# Mutations in a nanobody against a DUF1653 protein

The target is a DUF1653 domain-containing protein from Bacillota. Its site consists mainly of β-strands and adjoining loops.

Target sequence: MADMINGREIFAPGTKVQHFKREINSEGNMYLYEIVGLAHHSETDETLMVYRALYGEGKMCARPIEMFMSEVDHEKYPQIRQKYRFEAVKDY

Starting binder, a 116-residue nanobody (VHH): QLQLVESGGGLVQAGGSLRLSCTASGSAVAMGWFRQGPGKEREFVAVITVSDGSTYYVDSVKGRFTISRDNAKNTLYLQMNSLKSEDTAVYYCAAIDEANVEDQYWGKGTRVTVSS

Predicted structure:
């Protein structure tokens, strides 16, 4: 399971990650998140990554795991250097 | 859309226990508890994923609070033990609606006061 998403290990609960838009706005904890775990959508049978924002009210979020683990659309965002939409925070 | 109704708040002495409940009107993929203390921003407390049953807690409550769910009743619980004055807050139920996973919904909150 872990190695089946674009050759990337699926992030473990507690992992801190950054969304690629942090390259645009890194004020405080903007676009930093913490991984909560996996959920299953009973209607679509999709696996969802559940995570929470480390900024604002700290809201919980969910995305299909394939989308979560996918690459940035560099045609849409040519200025972004980050390869993946979410990457583990190296200096956390 | 998704309605969340909390209950179980009240006044309790330090060292005491309380159990909070939250009933959801529909299906969620994850449910959790947040709290807002006097003069503070709302902060994360605990979360459980519905299908996987994974849990995660903020460090300050780990070992004292337990999050759980009763699937049949579509009800989320927070068992709070060894309560401290710093746990005083309005506790909010939160859920990610399975019908629209991009949205998180809040309950109206239930007040917990931990006295000296």
């Amino acid at each position: 399971m872990a190695d089946m998403i674009n050759g990337r290990e699926i992030f473990a609960p507690g992992t801190k990650v950054q969304h690629f838009k942090r390259e645009i706005n890194s004020e405080g904890n903007m676009y930093l998140y913490e991984i909560v775990g996996l959920a299953h959508h009973s209607e679509t049978d999709e696996t969802l990554m559940v995570y929470r924002a480390l900024y604002g009210e700290g809201k919980m979020c969910a995305r299909p795991i394939e989308m979560f683990m996918s690459e940035v659309d560099h045609e849409k965002y040519p200025q972004i250097r980050q390869k993946y939409r979410f990457e583990a925070v190296k200096d956390y | 859309q998704l309605q969340l109704v909390e209950s179980g708040g009240g006044l309790v002495q330090a060292g005491g226990s309380l159990r909070l409940s939250c009933t959801a009107s529909g299906s969620a993929v994850a449910m959790g508890w947040f709290r807002q203390g006097p003069g503070k921003e709302r902060e994360f407390v605990a979360v459980i994923t519905v299908s996987d049953g994974s849990t995660y807690y903020v460090d300050s409550v780990k070992g004292r609070f337990t999050i759980s769910r009763d699937n049949a009743k579509n009800t989320l619980y927070l068992q709070m033990n060894s309560l401290k004055s710093e746990d005083t807050a309005v506790y909010y139920c939160a859920a990610i609606d399975e019908a629209n996973v991009e949205d998180q919904y809040w309950g109206k909150g239930t007040r917990v006061t931990v006295s000296s």

All structures and binding outcomes here are computed predictions, with no measurements behind them. Residues are numbered sequentially along each chain, not by an antibody scheme. Each step mutates the current lead, the best binder so far.

## Step 1: T49D/E98S

Binder T49 grazes target V36, L38 and A39, while binder E98 hydrogen-bonds to target H41 and S42. Carrying T49D/E98S, the binder is predicted to attach far less firmly. No reliable pose emerges; a carboxylate beside nonpolar residues and a shortened side chain at 98 could both contribute.

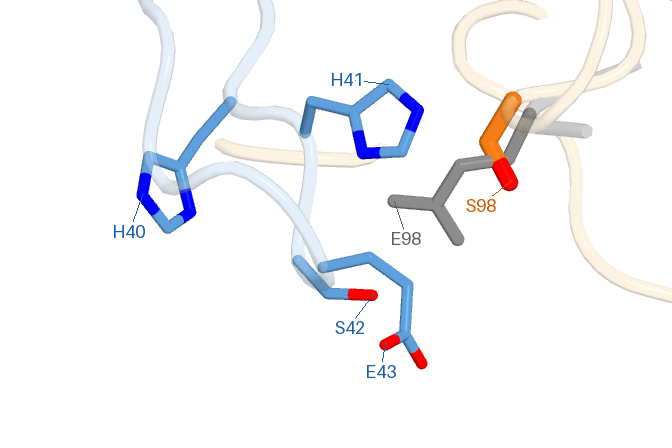
E98S overlaid on the earlier pose near target H40–E43, with the old side chain gray, the new one orange and target residues blue. Only one of the repeated predictions is pictured each time, with dashes for its possible hydrogen bonds; the text counts only contacts that most of the models share.

## Step 2: T49W/S51L

Binder T49 lies near target V36, and binder S51 hydrogen-bonds to the target H40 backbone. The variant is expected to bind far more weakly than the current lead. Its placement is uncertain, perhaps because tryptophan is too large here.

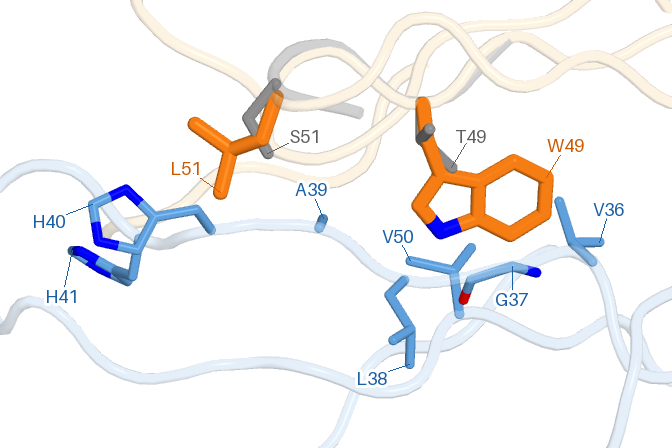
T49W/S51L overlaid on the earlier pose near target V36–H41.

## Step 3: A30P/E102Y

Binder A30 lightly touches target V50 and M60, and binder E102 brushes target R63. The computed verdict is a large loss. No dependable complex forms; proline may distort the backbone, though tyrosine could share responsibility.

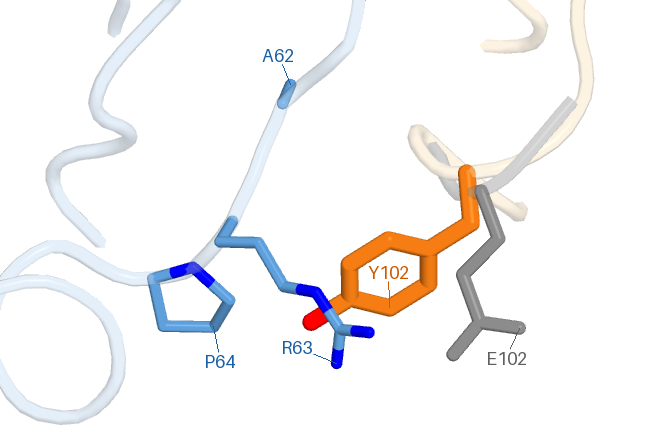
E102Y overlaid on the earlier pose near target A62–P64.

## Step 4: V29F/T49I

Binder V29 rests against target L48, and binder T49 skims target A39. The predicted outcome is a large loss of binding. The pose is unresolved, so crowding by the larger side chains is only a possibility.

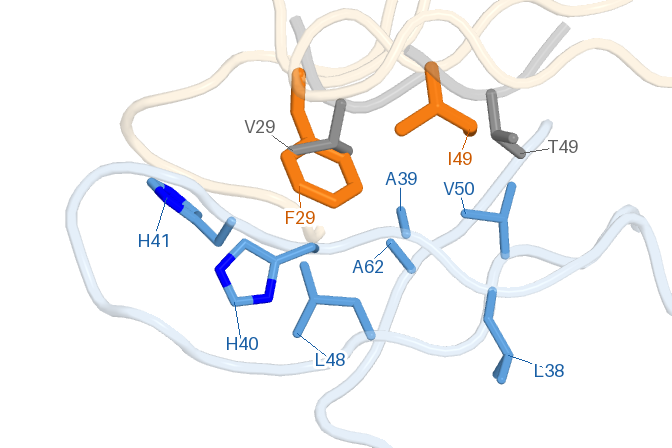
V29F/T49I near target A39, L48 and V50.

## Step 5: V29L/D97S

Binder V29 contacts target L48, whereas binder D97 has no lasting target contact. The modelled variant engages the target less tightly than the current lead does. Binder L29 reaches target H41 as well as L48, but binder F34, V47 and Y56 lose packing against target G58, M60 and E34, respectively. The local gain may shift the wider interface.

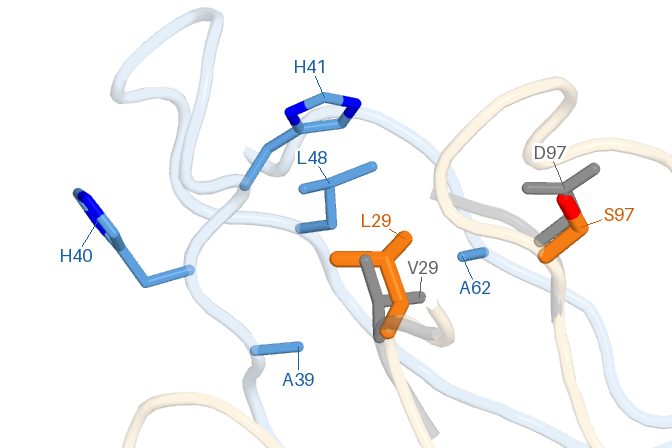
V29L/D97S near target H41 and L48.

## Step 6: V29F/T49D

Binder V29 leans on target L48, and binder T49 borders target L38. With these mutations, predicted binding is far looser. No pose is trustworthy, and each mutation has already appeared in a large loss.

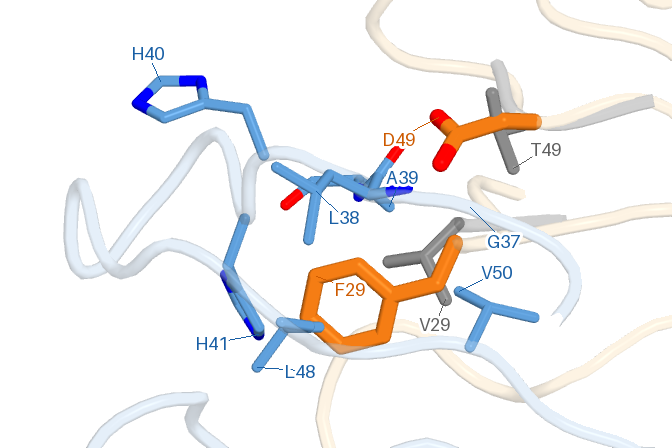
V29F/T49D overlaid on the earlier pose near target L38, A39 and L48.

## Step 7: V29F/D103H

Binder V29 sits against target L48, while binder D103 has no stable target partner. The mutated binder is expected to attach far less firmly. It cannot be placed reliably, as with every V29F pairing, suggesting that the ring does not fit.

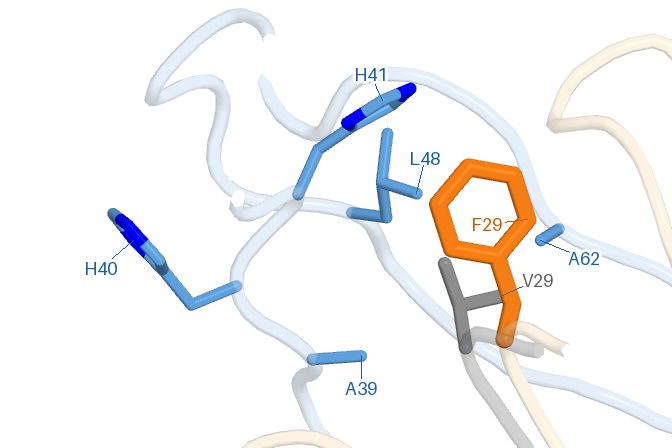
V29F near target H41, L48 and A62.

## Step 8: A30V/Q104M

Binder A30 grazes target V50 and M60. Binder Q104 lies against target K59 and M60, hydrogen-bonding to the latter's backbone. This variant is predicted to bind more weakly than the current lead. Binder V30 packs more fully against the same neighbours, and M104 keeps its packing but loses the hydrogen bond, which may outweigh the added contact.

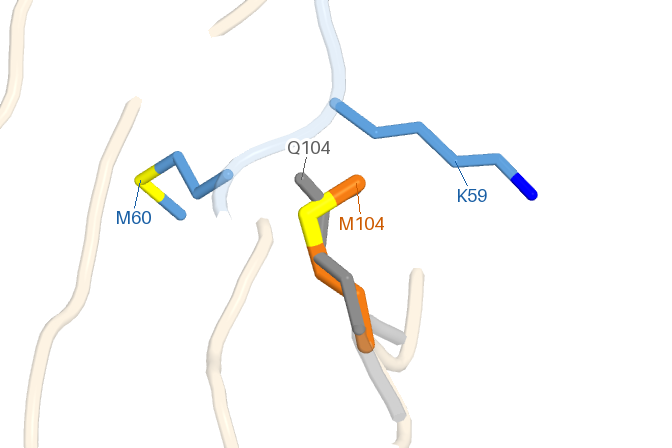
Q104M beside target K59 and M60.

## Step 9: A30L/E98S

Binder A30 just reaches target V50 and M60, and binder E98 bonds to target H41 and S42. The modelled verdict is a large loss. No convincing pose remains; leucine may overfill its space, and serine may fall short of target S42.

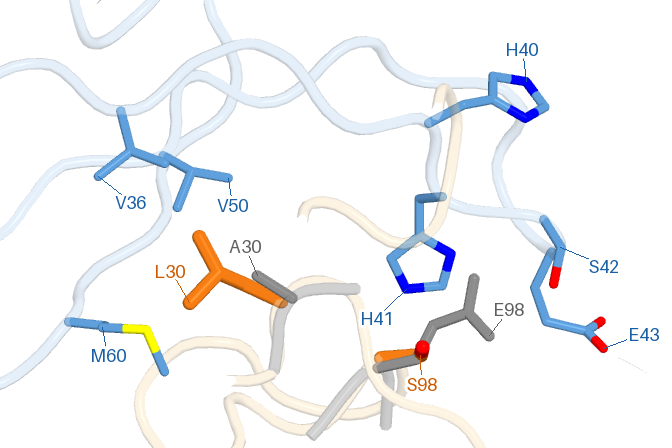
A30L/E98S overlaid on the earlier pose near target S42, V50 and M60.

## Step 10: T49F/Q104L

Binder T49 brushes target V36, L38 and A39, and binder Q104 bonds to the target M60 backbone. The predicted outcome is no real change, so the starting design remains the current lead.

Binder F49 covers target V36 through A39 and V50, while binder L104 keeps only packing against target M60. Binder V29 moves from target L48 to A39, and binder I96 gains target V50. Binder F34 loses target G58, and binder S51 loses its hydrogen bond. New nonpolar contact plausibly offsets the lost bonds.

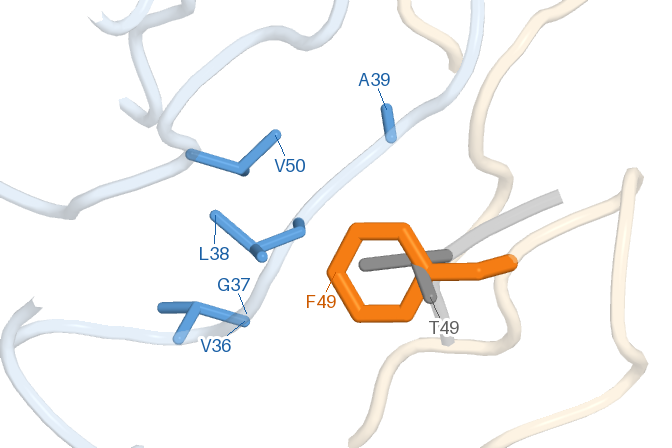
T49F beside target V36–A39 and V50.

## Step 11: Y56H/Q104E

Binder Y56 contacts target G14 and hydrogen-bonds to target E34, while binder Q104 bonds to target M60. The variant is computed to engage far less tightly than the current lead. Its pose is uncertain. Histidine may not reach target E34, and glutamate lacks glutamine's hydrogen-bond donor.

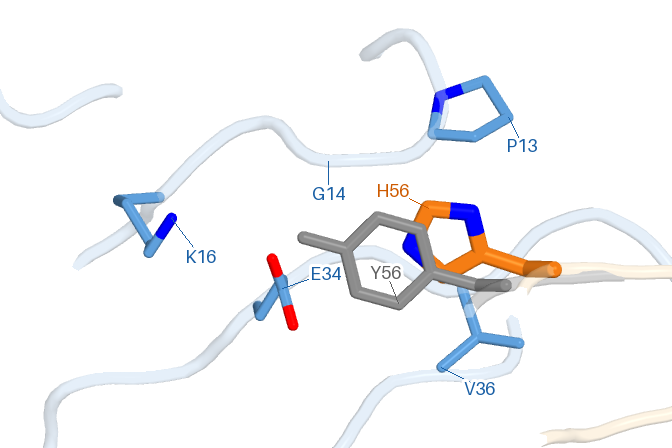
Y56H near target G14 and E34.

## Step 12: T49E/E98D

Binder T49 skims target V36, L38 and A39, and binder E98 bonds to target H41 and S42. Predicted binding becomes far looser. Without a reliable pose, the likely causes are charge beside a nonpolar patch and aspartate's shorter reach.

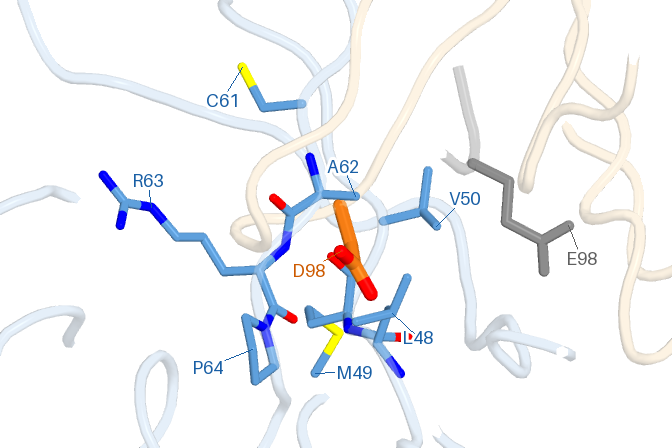
E98D overlaid on the earlier pose, with target L48–V50 and C61–P64.

## Step 13: S51R/E98R

Binder S51 and E98 hydrogen-bond along target H40 to S42. Carrying both arginines, the binder is predicted to attach far less firmly. No settled pose emerges, and the long cationic side chains may disrupt those bonds.

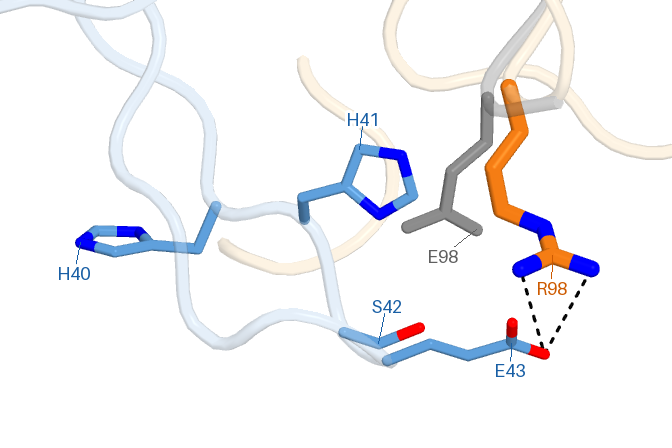
E98R near target H40–E43.

## Step 14: I96L/E98R

Binder I96 lies across target M60, C61 and A62, and binder E98 holds target H41 and S42. This variant is expected to bind far more weakly than the current lead. It has no dependable placement. Repeated losses implicate position 98, although leucine's different branching may also matter.

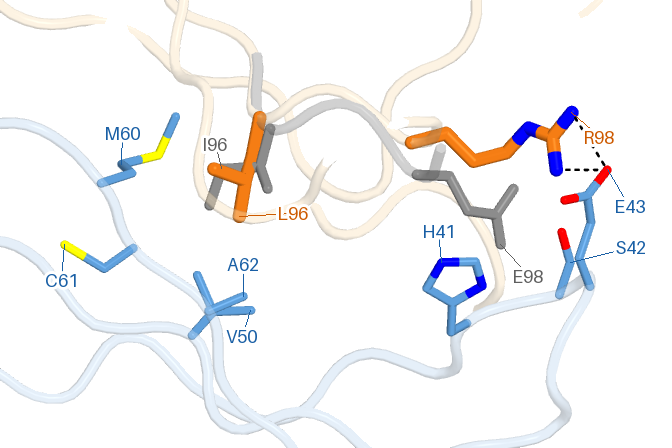
I96L/E98R near target H41, S42 and M60–A62.

## Step 15: S51L/E102I

Binder S51 bonds to the target H40 backbone, and binder E102 grazes target R63. The computed verdict is a gain, and the variant becomes the current lead. Binder L51 trades the hydrogen bond for packing against target H40 and S42, while binder I102 lightly touches target C61 to R63. The packing may explain the gain, though neither mutation is isolated. In hindsight, T49W is the likelier problem in step 2.

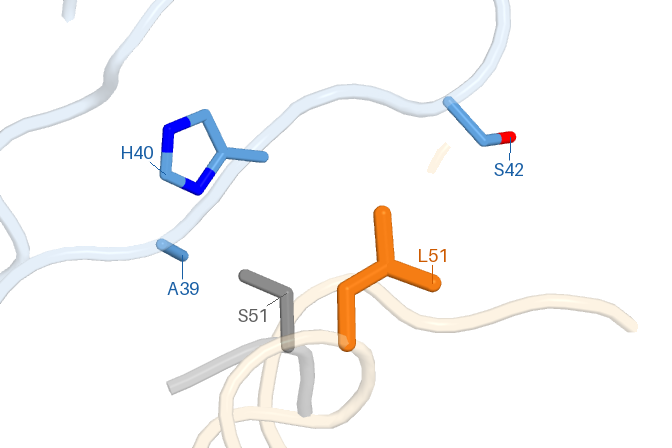
S51L beside target A39, H40 and S42.

## Step 16: Y56H/Q104Y

Binder Y56 now contacts target P13, G14, E34 and V36, retaining its hydrogen bond, and binder Q104 still bonds to target M60. The predicted outcome is a large loss of binding. The pose is again unresolved with Y56H, suggesting that tyrosine's reach and hydroxyl matter at 56.

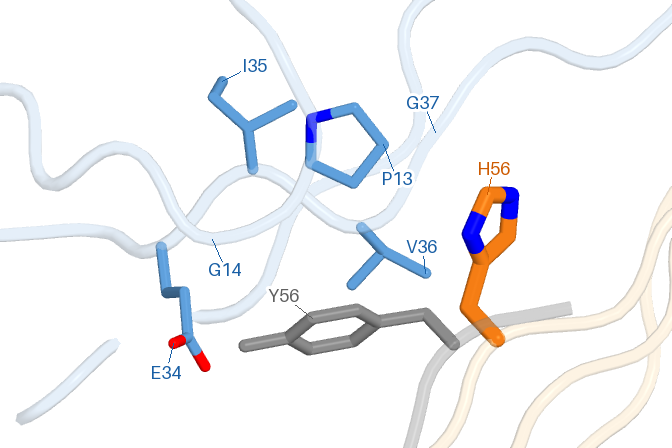
Y56H near target P13, G14, E34 and V36.

## Step 17: D52M/Q104K

Binder D52 hydrogen-bonds to target H40, and binder Q104 contacts target K59 and M60. The modelled variant engages far less tightly than the current lead. No reliable complex results. Methionine cannot replace a carboxylate's hydrogen bonding, and lysine may repel target K59.

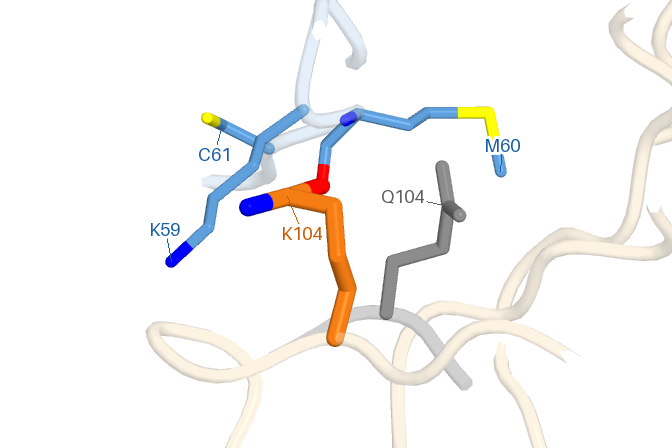
Q104K near target K59–C61.

## Step 18: D52E/I102R

Binder D52 bonds to target H40, and binder I102 brushes target C61 to R63. Predicted binding is tighter, and this variant becomes the current lead. Binder E52 lies against target A39 and H40 and bonds to the H40 backbone, plausibly helped by its extra methylene. Binder R102 sits near the like-charged target R63, a contact that does not explain the gain.

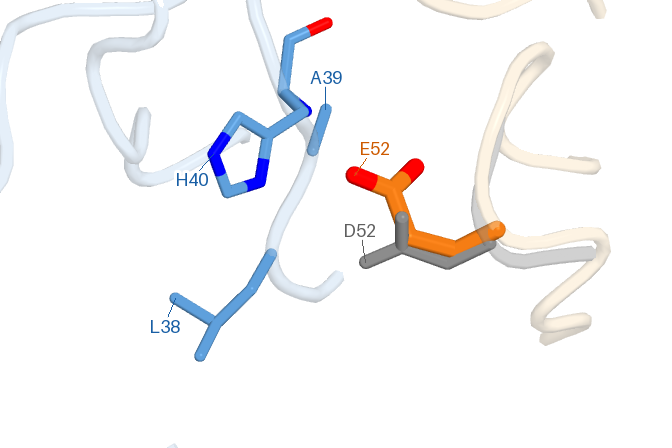
D52E beside target L38–H40.

## Step 19: E52G/Q104Y

Binder E52 holds target A39 and H40, while binder Q104 touches target K59 and bonds to the M60 backbone. Carrying E52G/Q104Y, the binder is predicted to attach far less firmly. Binder Y104 retains the bond, but G52 makes no lasting contact. Binder Y56 also loses target V36, and binder V101 loses target L48 and its backbone bond to target A62. Removing the glutamate may loosen the interface, though tyrosine could also displace it.

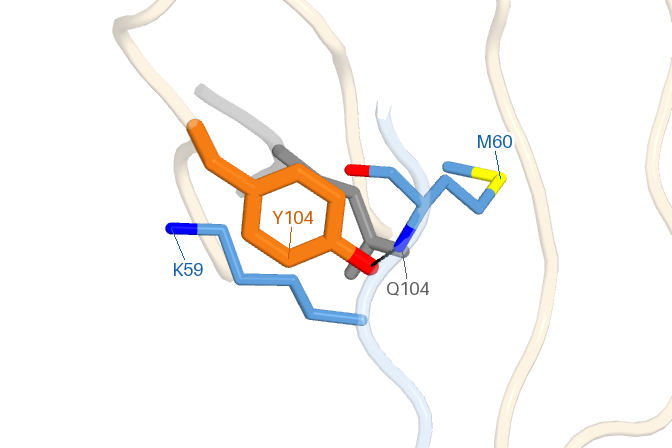
Q104Y beside target K59 and M60.

## Final design: S51L/D52E/E102R

The best design comes from step 18 and retains S51L from step 15. It is predicted to bind far better than the start, with moderate confidence in the modelled interface.

Final sequence: QLQLVESGGGLVQAGGSLRLSCTASGSAVAMGWFRQGPGKEREFVAVITVLEGSTYYVDSVKGRFTISRDNAKNTLYLQMNSLKSEDTAVYYCAAIDEANVRDQYWGKGTRVTVSS

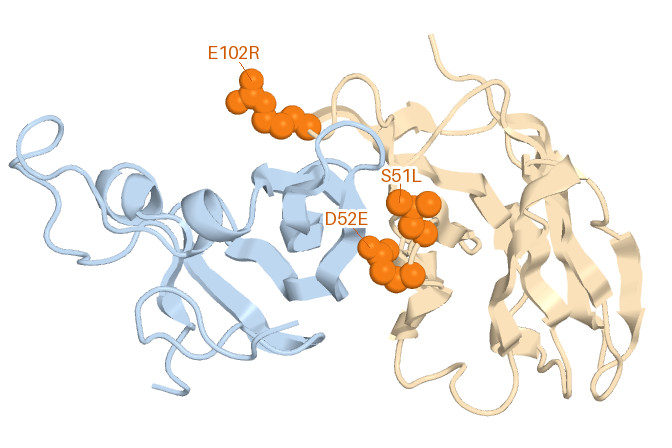
The final complex, with the target pale blue, the binder pale orange and the S51L/D52E/E102R side chains as orange spheres.

## What this target wants from a binder

The predictions favor a nonpolar core: binder V29 and V101 against target L48, and binder F34, V47 and I96 around target M60. Aromatic binder F44 and W106 flank it at target R52 and K59.

They also favor hydrogen bonds from side chains of sufficient reach: binder E52 to target H40, binder Y56 to target E34, binder E98 to target S42, and binder Q104 to target M60. Leucine suits binder position 51, while 102 accepts both isoleucine and arginine.

Because all mutations come in pairs, the cautions are inferences. The predictions disfavor enlarging binder V29 or A30, replacing Y56 or E98, and removing the acid at 52. No replacement of Q104 accompanies a gain. At binder position 49, threonine suffices and phenylalanine appears tolerated, whereas acids, isoleucine and tryptophan all accompany large predicted losses.